# Antibody side chains at the surface of a Rieske domain

The target is a bacterial Rieske domain-containing protein. The site is mostly loops, with a few strand residues, and the binder is an antibody Fv.

Target sequence: MYNLKSMNIEATEKIIKKDKEERDITWEFLATVDELKKKGQLTKWIKDHDILLYEYEGEIKAISNVCRHFGGPVGFHKAKNGVFTCLWHNWQFSCKDGSCITHPSLPLRQYDLKIIDGKIYINLLG

Starting Fv: VH: QVQLQQSGPRLVRPSQTLSLTCAISGDSISNEFNIWSWIRQSPSRGLEWLGRTFAFYPRPNDYAVSVKSRITVNPDTSRNQFTLQLNSVTPEDTALYYCARFSADDGSTEIWGQGTLVTVSS VL: QSALTQPASVSGSPGQSITISCTGTSSDIGDLDLVSWYQQHPDKAPKVLLYEVSKRPSGVSSRFSGSKSGNTASLTISGLQAEDQADYHCSSYTDDNKFVFGGGTKLTVL

Structure prediction before any mutation:
């Protein structure tokens, strides 16, 4: 019998290493913490993603700025009482997790962030 | 009364750029609820949405995947108009081209231009 | 090839009801209920009949009605009239922030 178990182990280890390296290079610079603090919330276009970046309850968070209803700009106005209200049709999205208050089955995508030396990086793959 | 008036050449040679203009009267291109689109129609593909632009908000345009590498839609707020540019055309780009206004505030009213038949031929 | 599937043709007699279907993927129609229907007479631009599945613009007859079940939207024309003879197109706003059209349906009234 061909040694498939040994080859599978080595192939698995190579796939895991490559996947880790790809995750390491997928972190894109988005903004500085100082820029976010100055403005309170930001919208950024990066690699075909329209990103809404903000602070909520001491945490820096990112969600899609693209409303599920015709793609309206979710963060055009500043959040009030923990809620973003889309400009076009007043769909409402929670700052906590991007959940849609007005249409619960249609949340916004949440993005993973990491902060290194006052710089905010975003993962667009995951 | 909102009207969209199209203009541009009706014959374009292969490999050249197709350029069309849509002039707006009775409304502003900068209205924050208006979305400005190009659609084309051919016997072989029917209606085909090409892309849309937003003059009021600095967000990249949305384009159909089939033309994304060749298309540009430009709002011109000073002339209250928007343009379509489609690069590197082939005879498959022969179609009736429409501009349209979609109101995000009131989806009950869509305004379409009169259509421009563009032939791509040597 | 159209992203949304419609029958190529349908026919009916004056006074009858007909239904035109429009089927897509879950990403093309899905949960958003953002399907529109257009009527197009020869040499004319399309005119919106329904938006958001079943909403009628002002001035559109109540003979035009719409529904959706799963990934299939339907346009129903009741009390068919000669002037209803036209092409009918469906469209949808998609999850990837784009628009897609059906291939169109030619309605013939006897």
């Amino acid at each position: 019998m061909y040694n498939l178990k040994s080859m599978n182990i080595e192939a698995t280890e190579k796939i895991i290493k490559k996947d880790k390296e790809e995750r390491d290079i997928t972190w894109e610079f988005l903004a500085t913490v100082d820029e976010l603090k100055k403005k309170g919330q930001l919208t950024k276009w990066i690699k075909d993603h329209d990103i809404l970046l903000y602070e909520y309850e001491g945490e820096i968070k990112a969600i899609s700025n693209v409303c599920r209803h015709f793609g309206g700009p979710v963060g055009f106005h500043k959040a009030k009482n923990g809620v973003f209200t889309c400009l076009w049709h007043n769909w409402q999205f929670s700052c906590k997790d991007g959940s849609c208050i007005t249409h619960p089955s249609l949340p916004l995508r949440q993005y993973d962030l990491k902060i290194i030396d006052g710089k905010i990086y975003i993962n667009l793959l995951g | 009364q909102v009207q969209l008036q199209q203009s541009g050449p009706r014959l374009v040679r292969p490999s050249q750029t197709l350029s069309l203009t849509c002039a707006i009267s009775g409304d502003s291109i900068s209205n924050e609820f208006n979305i400005w689109s190009w659609i084309r129609q051919s016997p072989s593909r029917g209606l085909e949405w090409l892309g849309r632009t937003f003059a009021f908000y600095p967000r990249p345009n949305d384009y159909a995947v089939s033309v994304k590498s060749r298309i540009t839609v430009n709002p011109d707020t000073s002339r209250n108009q928007f343009t379509l540019q489609l690069n590197s055309v082939t005879p498959e780009d022969t179609a009736l081209y429409y501009c349209a206004r979609f109101s995000a505030d009131d989806g009950s009213t869509e305004i379409w231009g009169q259509g421009t038949l563009v032939t791509v031929s040597s | 090839q159209s992203a949304l599937t419609q029958p190529a043709s349908v026919s009916g007699s004056p006074g009858q009801s007909i239904t035109i279907s429009c089927t897509g993927t879950s990403s093309d129609i899905g949960d958003l209920d953002l399907v529109s229907w257009y009527q197009q007479h020869p040499d004319k631009a399309p005119k919106v009949l329904l938006y958001e599945v079943s909403k009628r613009p002002s001035g559109v007859s109540s003979r035009f009605s719409g529904s959706k079940s799963g990934n299939t939207a339907s346009l129903t024309i009741s009390g068919l009239q000669a002037e209803d003879q036209a092409d009918y197109h469906c469209s949808s706003y998609t999850d990837d922030n784009k628009f897609v059209f059906g291939g169109g349906t030619k309605l013939t009234v006897l």

Numbering is sequential along each chain, and antibody residues are marked VH or VL. Every structure and effect here is computed, with nothing measured in a lab. Each mutant is built on and compared with the template, the best design so far.

## 1. VH Glu32Pro and Ile35Val

VH Glu32 touches target Leu87 and hydrogen-bonds through its backbone to target Trp88, which VH Ile35 also contacts. What do proline and valine do in their places?

Predicted affinity is higher, and this mutant becomes the template. Those contacts persist, and VH Phe33 now reaches target Leu87. A stiffer loop or a smaller side chain beside the tryptophan could be responsible.

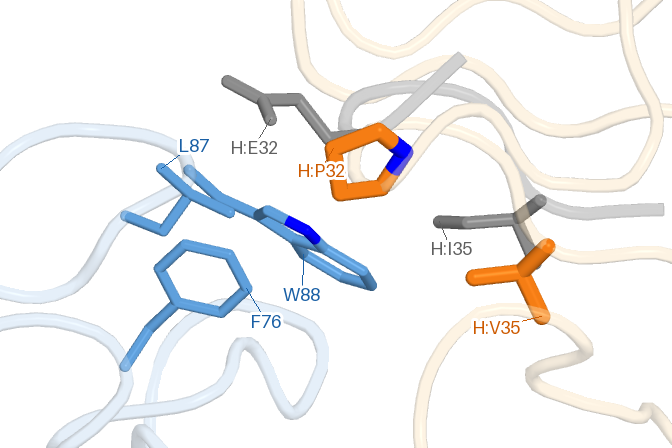
VH Glu32Pro and Ile35Val near target Phe76, Leu87 and Trp88, with old side chains gray, new ones orange and target residues blue. Dashes in these pictures mark polar contacts in a single prediction; some don't hold up in repeat predictions, and the text doesn't count them.

## 2. VL Leu32Tyr and Glu52Leu

VL Leu32 lies against target Arg68 and Leu106, while VL Glu52 hydrogen-bonds to target His69 and touches Phe70. How do tyrosine and leucine fare?

The pair is predicted to destabilize the complex greatly. The tyrosine keeps the same neighbors, but the leucine only rests against His69, and VH Ser108 loses its contacts. Removing the histidine's polar partner is a plausible cause, though the added bulk may contribute.

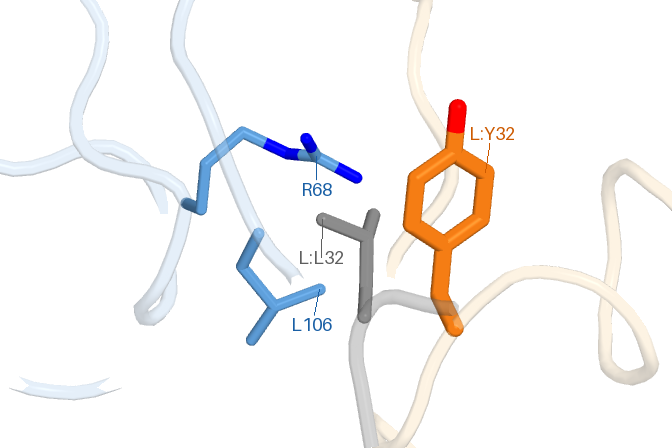
VL Leu32Tyr beside target Arg68 and Leu106, with the old binder overlaid on the new pose.

## 3. VH Tyr57Phe

VH Tyr57 hydrogen-bonds to target Asn65 and leans on Pro73. Does its hydroxyl matter?

Predicted affinity is about the same, so the template stays. Phenylalanine meets target Pro73 and Phe76, while VH Arg59 gains bonds to the target backbone, perhaps offsetting the lost one.

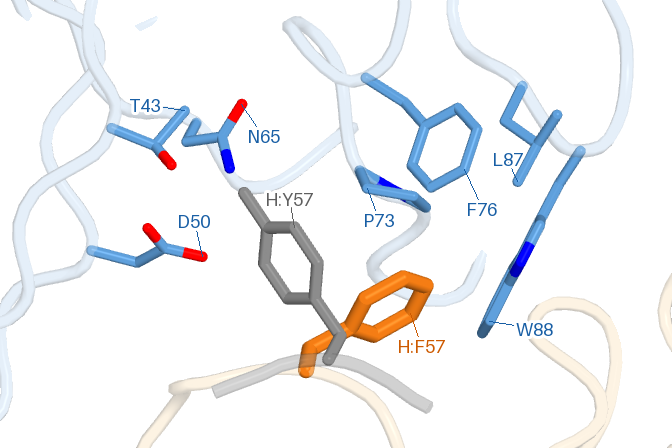
VH Tyr57Phe among target Asn65, Pro73 and Phe76.

## 4. VH Tyr57Arg and Arg59Lys

Near that same tyrosine, VH Arg59 forms a salt bridge with target Asp50, touches Val66 and bonds to the Gly71 backbone. What if the tyrosine becomes arginine and the arginine lysine?

By the model, binding is about equally likely, and neither change is kept. Lysine preserves both polar interactions. VH Arg57 finds no lasting partner, suggesting that the ring there is dispensable.

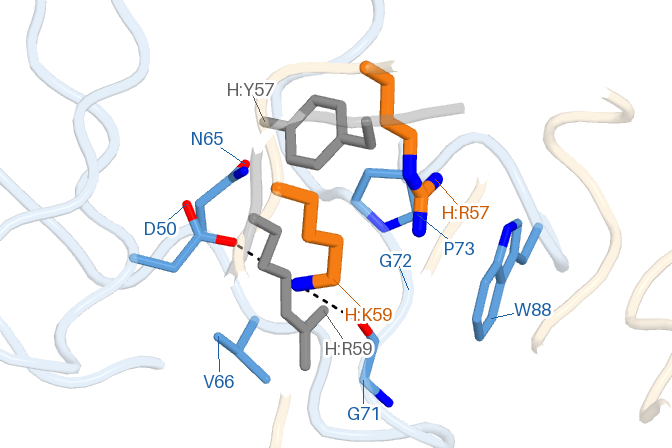
VH Tyr57Arg and Arg59Lys near target Asp50, Asn65, Gly71 and Pro73.

## 5. VH Phe102Met and Ala104Ile

VH Phe102 contacts target Phe70 and Trp88. VH Ala104 also meets Trp88, and its backbone bonds to target His89. How do methionine and isoleucine compare?

Predicted affinity is lower. Isoleucine adds contact with His89, but methionine holds neither aromatic ring, and VH Ser108 disengages. A flexible chain may replace a flat ring poorly, or isoleucine may displace the loop.

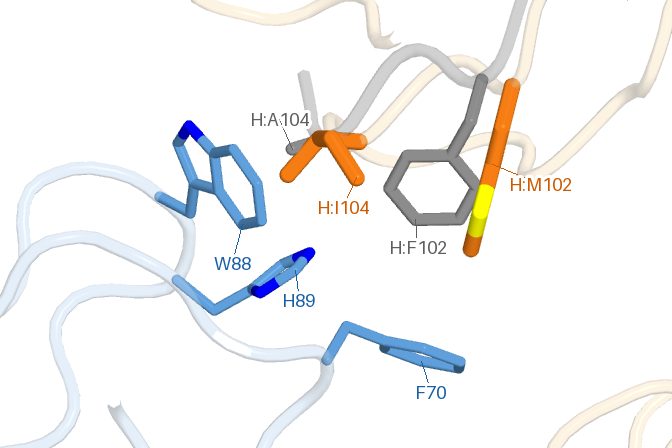
VH Phe102Met and Ala104Ile with target Phe70, Trp88 and His89.

## 6. VH Pro60Tyr

VH Pro60 sits against target Trp45. What happens with tyrosine there?

This mutant is far less likely to bind, by the model. It cannot be placed reliably on the target, so its contacts are unknown. Proline's compact ring or its backbone restraint may be needed.

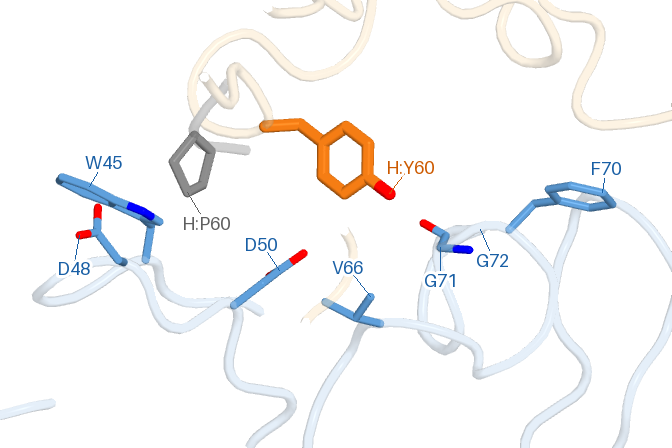
VH Pro60Tyr overlaid on the template's pose, near target Trp45, Asp48 and Asp50.

## 7. VH Pro58Ala

VH Pro58 only grazes target Trp45. What does alanine do?

Predicted stability is essentially unchanged, and the template stays. Alanine makes the same glancing contact, so this proline seems to contribute little.

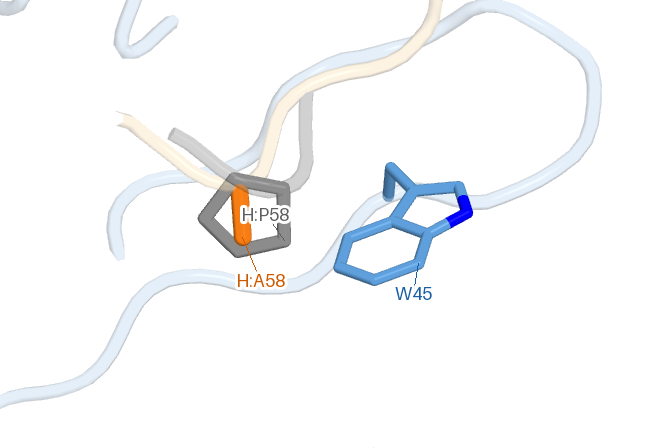
VH Pro58Ala beside target Trp45.

## 8. VL Tyr93Asn and Phe99Val

VL Tyr93 and Phe99 both press against target Phe70, and the tyrosine bonds to the target's Gly71 backbone. What follows from shrinking them to asparagine and valine?

Predicted affinity is much lower. Asparagine scarcely reaches Phe70, valine loses touch, and VH Arg52 and Arg59 lose bonds to the target's Phe70 and Gly71 backbone. Together the changes probably strip away Phe70's hydrophobic cover.

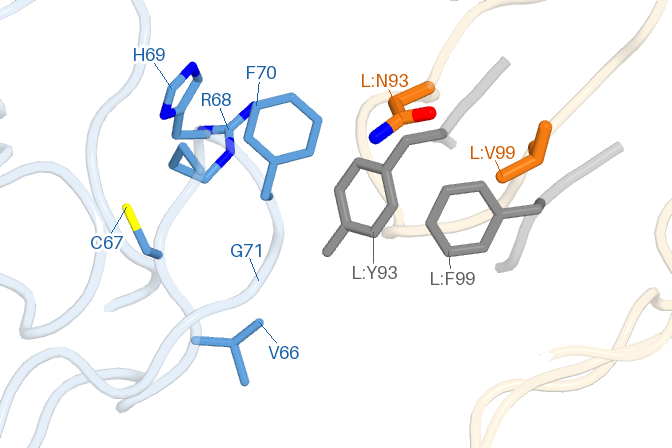
VL Tyr93Asn and Phe99Val along the target loop from Val66 to Gly71.

## 9. VH Val35Thr and VL Asp95Leu

VH Val35 contacts target Trp88, and VL Asp95 forms a salt bridge with target Arg68. What comes of threonine and leucine at these positions?

The pair is predicted to stabilize the complex and enters the template. Threonine still meets Trp88, leucine brushes target Arg68 and Leu106, and VH Pro60 gains contact with target His49. The salt bridge appears expendable, but the contacts do not clearly explain the gain or assign it to either change.

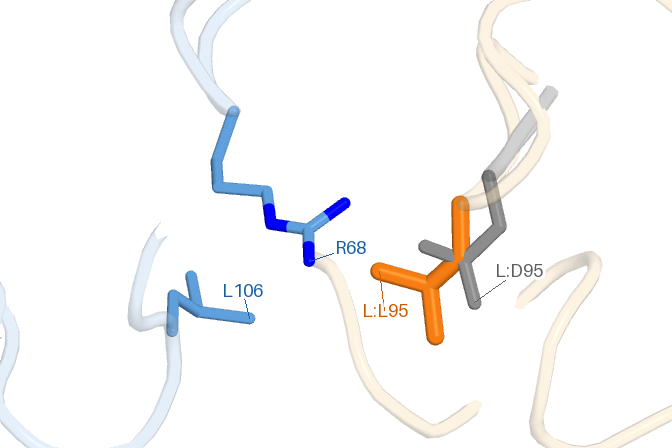
VL Asp95Leu near target Arg68 and Leu106.

## 10. VH Pro32Glu

VH Pro32 bonds through its backbone to target Trp88. What does restoring glutamate do?

Predicted affinity hardly moves, so proline stays. Glutamate keeps the bond and touches target Leu87. This hints that VH Ile35Val mattered more in mutant 1, although the background now differs.

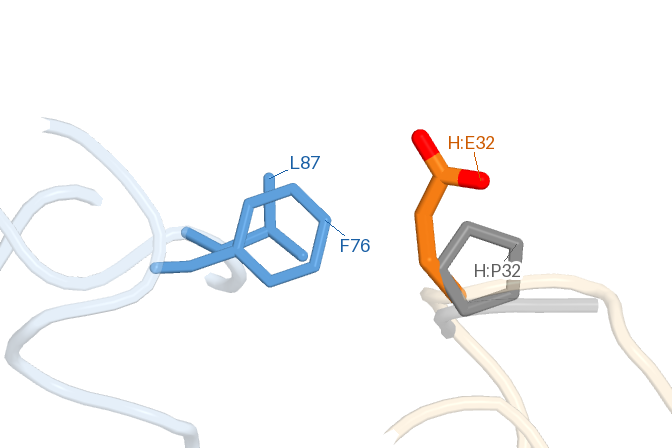
VH Pro32Glu beside target Phe76 and Leu87.

## 11. VH Ser108Tyr

VH Ser108 touches target Phe70 and hydrogen-bonds to His89. How does the much larger tyrosine fare?

The model finds binding about as likely as before, and serine remains. Tyrosine still meets Phe70, while the backbone of VH Gly107 takes over the His89 bond, which may compensate.

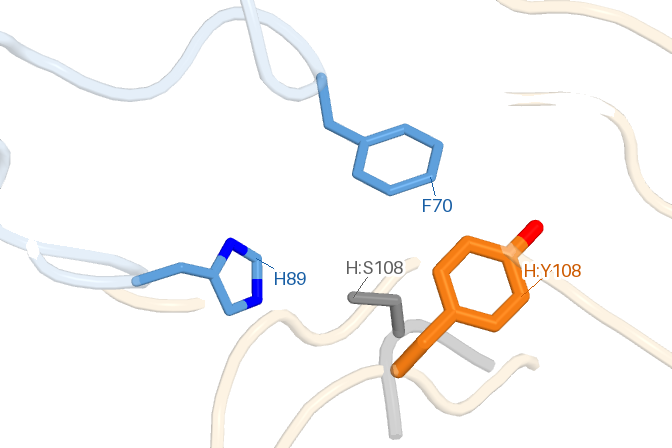
VH Ser108Tyr with target Phe70 and His89.

## 12. VH Arg52Lys and Pro58Leu

VH Arg52 bonds to the backbone of target Phe70, while VH Pro58 skims target Trp45. What is the effect of lysine and leucine?

They are predicted to destabilize the complex. Leucine stays peripheral, and the shorter lysine loses the bond. Since VH position 58 tolerates alanine, the missing arginine is the likelier cause.

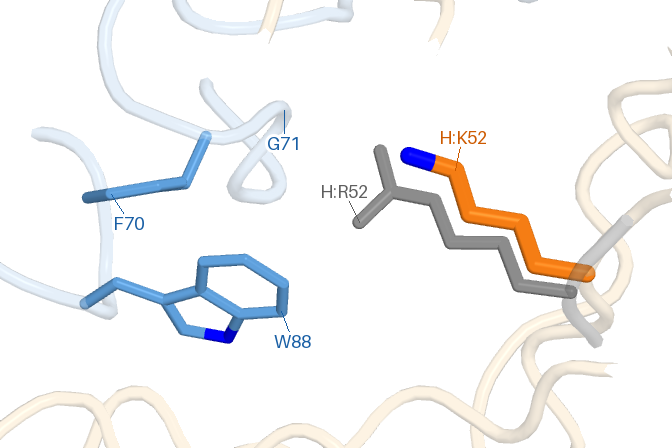
VH Arg52Lys near target Phe70, Gly71 and Trp88.

## 13. VH Arg52Phe and VL Leu34Val

While VH Arg52 holds the target's Phe70 backbone, VL Leu34 contacts target His69 and Phe70. What if they become phenylalanine and valine?

Predicted affinity is far lower. Valine keeps both contacts, but phenylalanine makes none that last, and VL Tyr93 loses its bond to target Gly71. Loss of arginine's hydrogen bond again looks costly, though valine may share the blame.

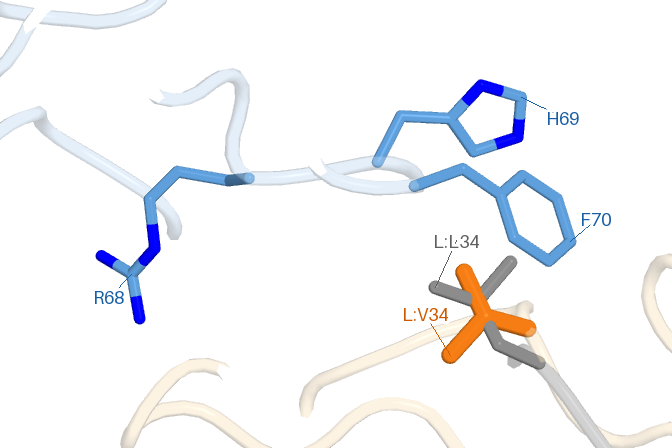
VL Leu34Val beside target Arg68, His69 and Phe70.

## 14. VL Tyr93Leu

VL Tyr93 covers target Phe70 and bonds to the Gly71 backbone. How does leucine compare?

This mutant is more likely to bind, by the model, and becomes the template. Leucine keeps the Phe70 contact without the hydrogen bond. Elsewhere, VH Ala104 replaces VH Phe102 against Phe70, VH Phe56 reaches target Phe76, and VH Arg59 loses its salt bridge. Alongside mutant 8, this suggests that hydrophobic fit matters more here than hydrogen bonding.

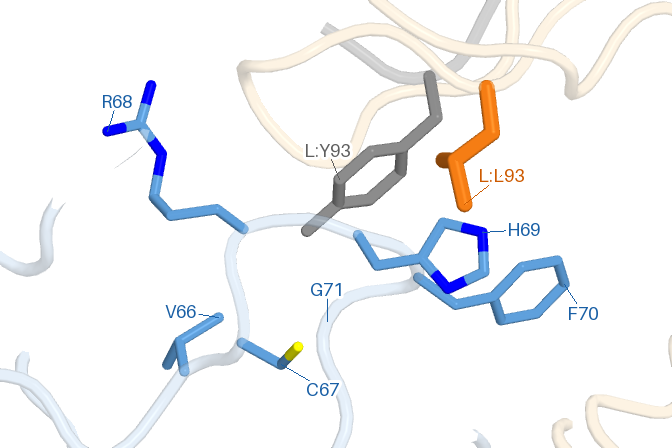
VL Tyr93Leu along the target loop from Val66 to Gly71.

## 15. VH Thr35Val and VL Leu95Ile

VH Thr35 meets target Trp88, and VL Leu95 now rests on target Leu106. What do the similarly sized valine and isoleucine do?

Predicted affinity is lower, although VH Arg59 regains its salt bridge. Valine retains Trp88, isoleucine only grazes Leu106 and target Arg68, and VH Ala104 leaves target Phe70. Looser packing or the missing threonine hydroxyl could explain the loss.

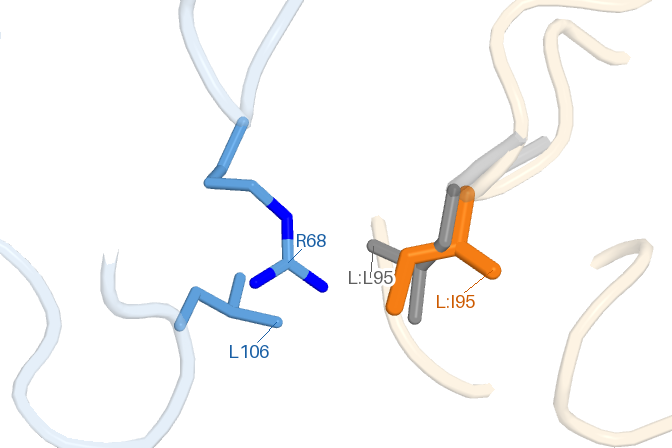
VL Leu95Ile near target Arg68 and Leu106.

## What this target wants

The best design is mutant 14, with far higher predicted affinity than the start. It carries VH Glu32Pro and Ile35Thr, plus VL Tyr93Leu and Asp95Leu, and its interface is modelled with confidence.

Final Fv: VH: QVQLQQSGPRLVRPSQTLSLTCAISGDSISNPFNTWSWIRQSPSRGLEWLGRTFAFYPRPNDYAVSVKSRITVNPDTSRNQFTLQLNSVTPEDTALYYCARFSADDGSTEIWGQGTLVTVSS VL: QSALTQPASVSGSPGQSITISCTGTSSDIGDLDLVSWYQQHPDKAPKVLLYEVSKRPSGVSSRFSGSKSGNTASLTISGLQAEDQADYHCSSLTLDNKFVFGGGTKLTVL

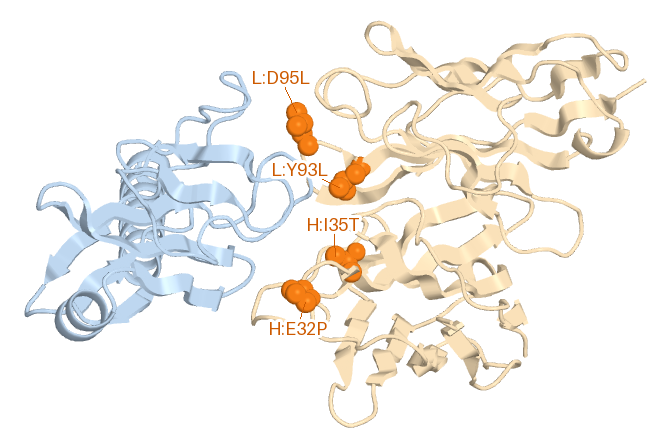
The final complex, with the target pale blue, the binder pale orange and side chains that differ from the start as orange spheres.

The predictions favor hydrophobic cover for two target aromatics. Phe70 takes VL Leu34, VL Leu93 and VH Ala104, while Trp88 takes VH Phe33, Phe54 and Phe56. They also favor arginine at VH 52 to bond with the target backbone, compact proline at VH 60 against target Trp45, and the pairing of small, polar VH Thr35 with nonpolar VL Leu95. VH positions 32, 57 and 108 appear more forgiving.

The predictions argue against a bulky ring at VH 60 and against shrinking VL 93 and 99 together to asparagine and valine. Less certainly, since the evidence comes from paired changes, they discourage giving up VH Arg52, the ring of VH Phe102 or the bond from VL Glu52 to target His69.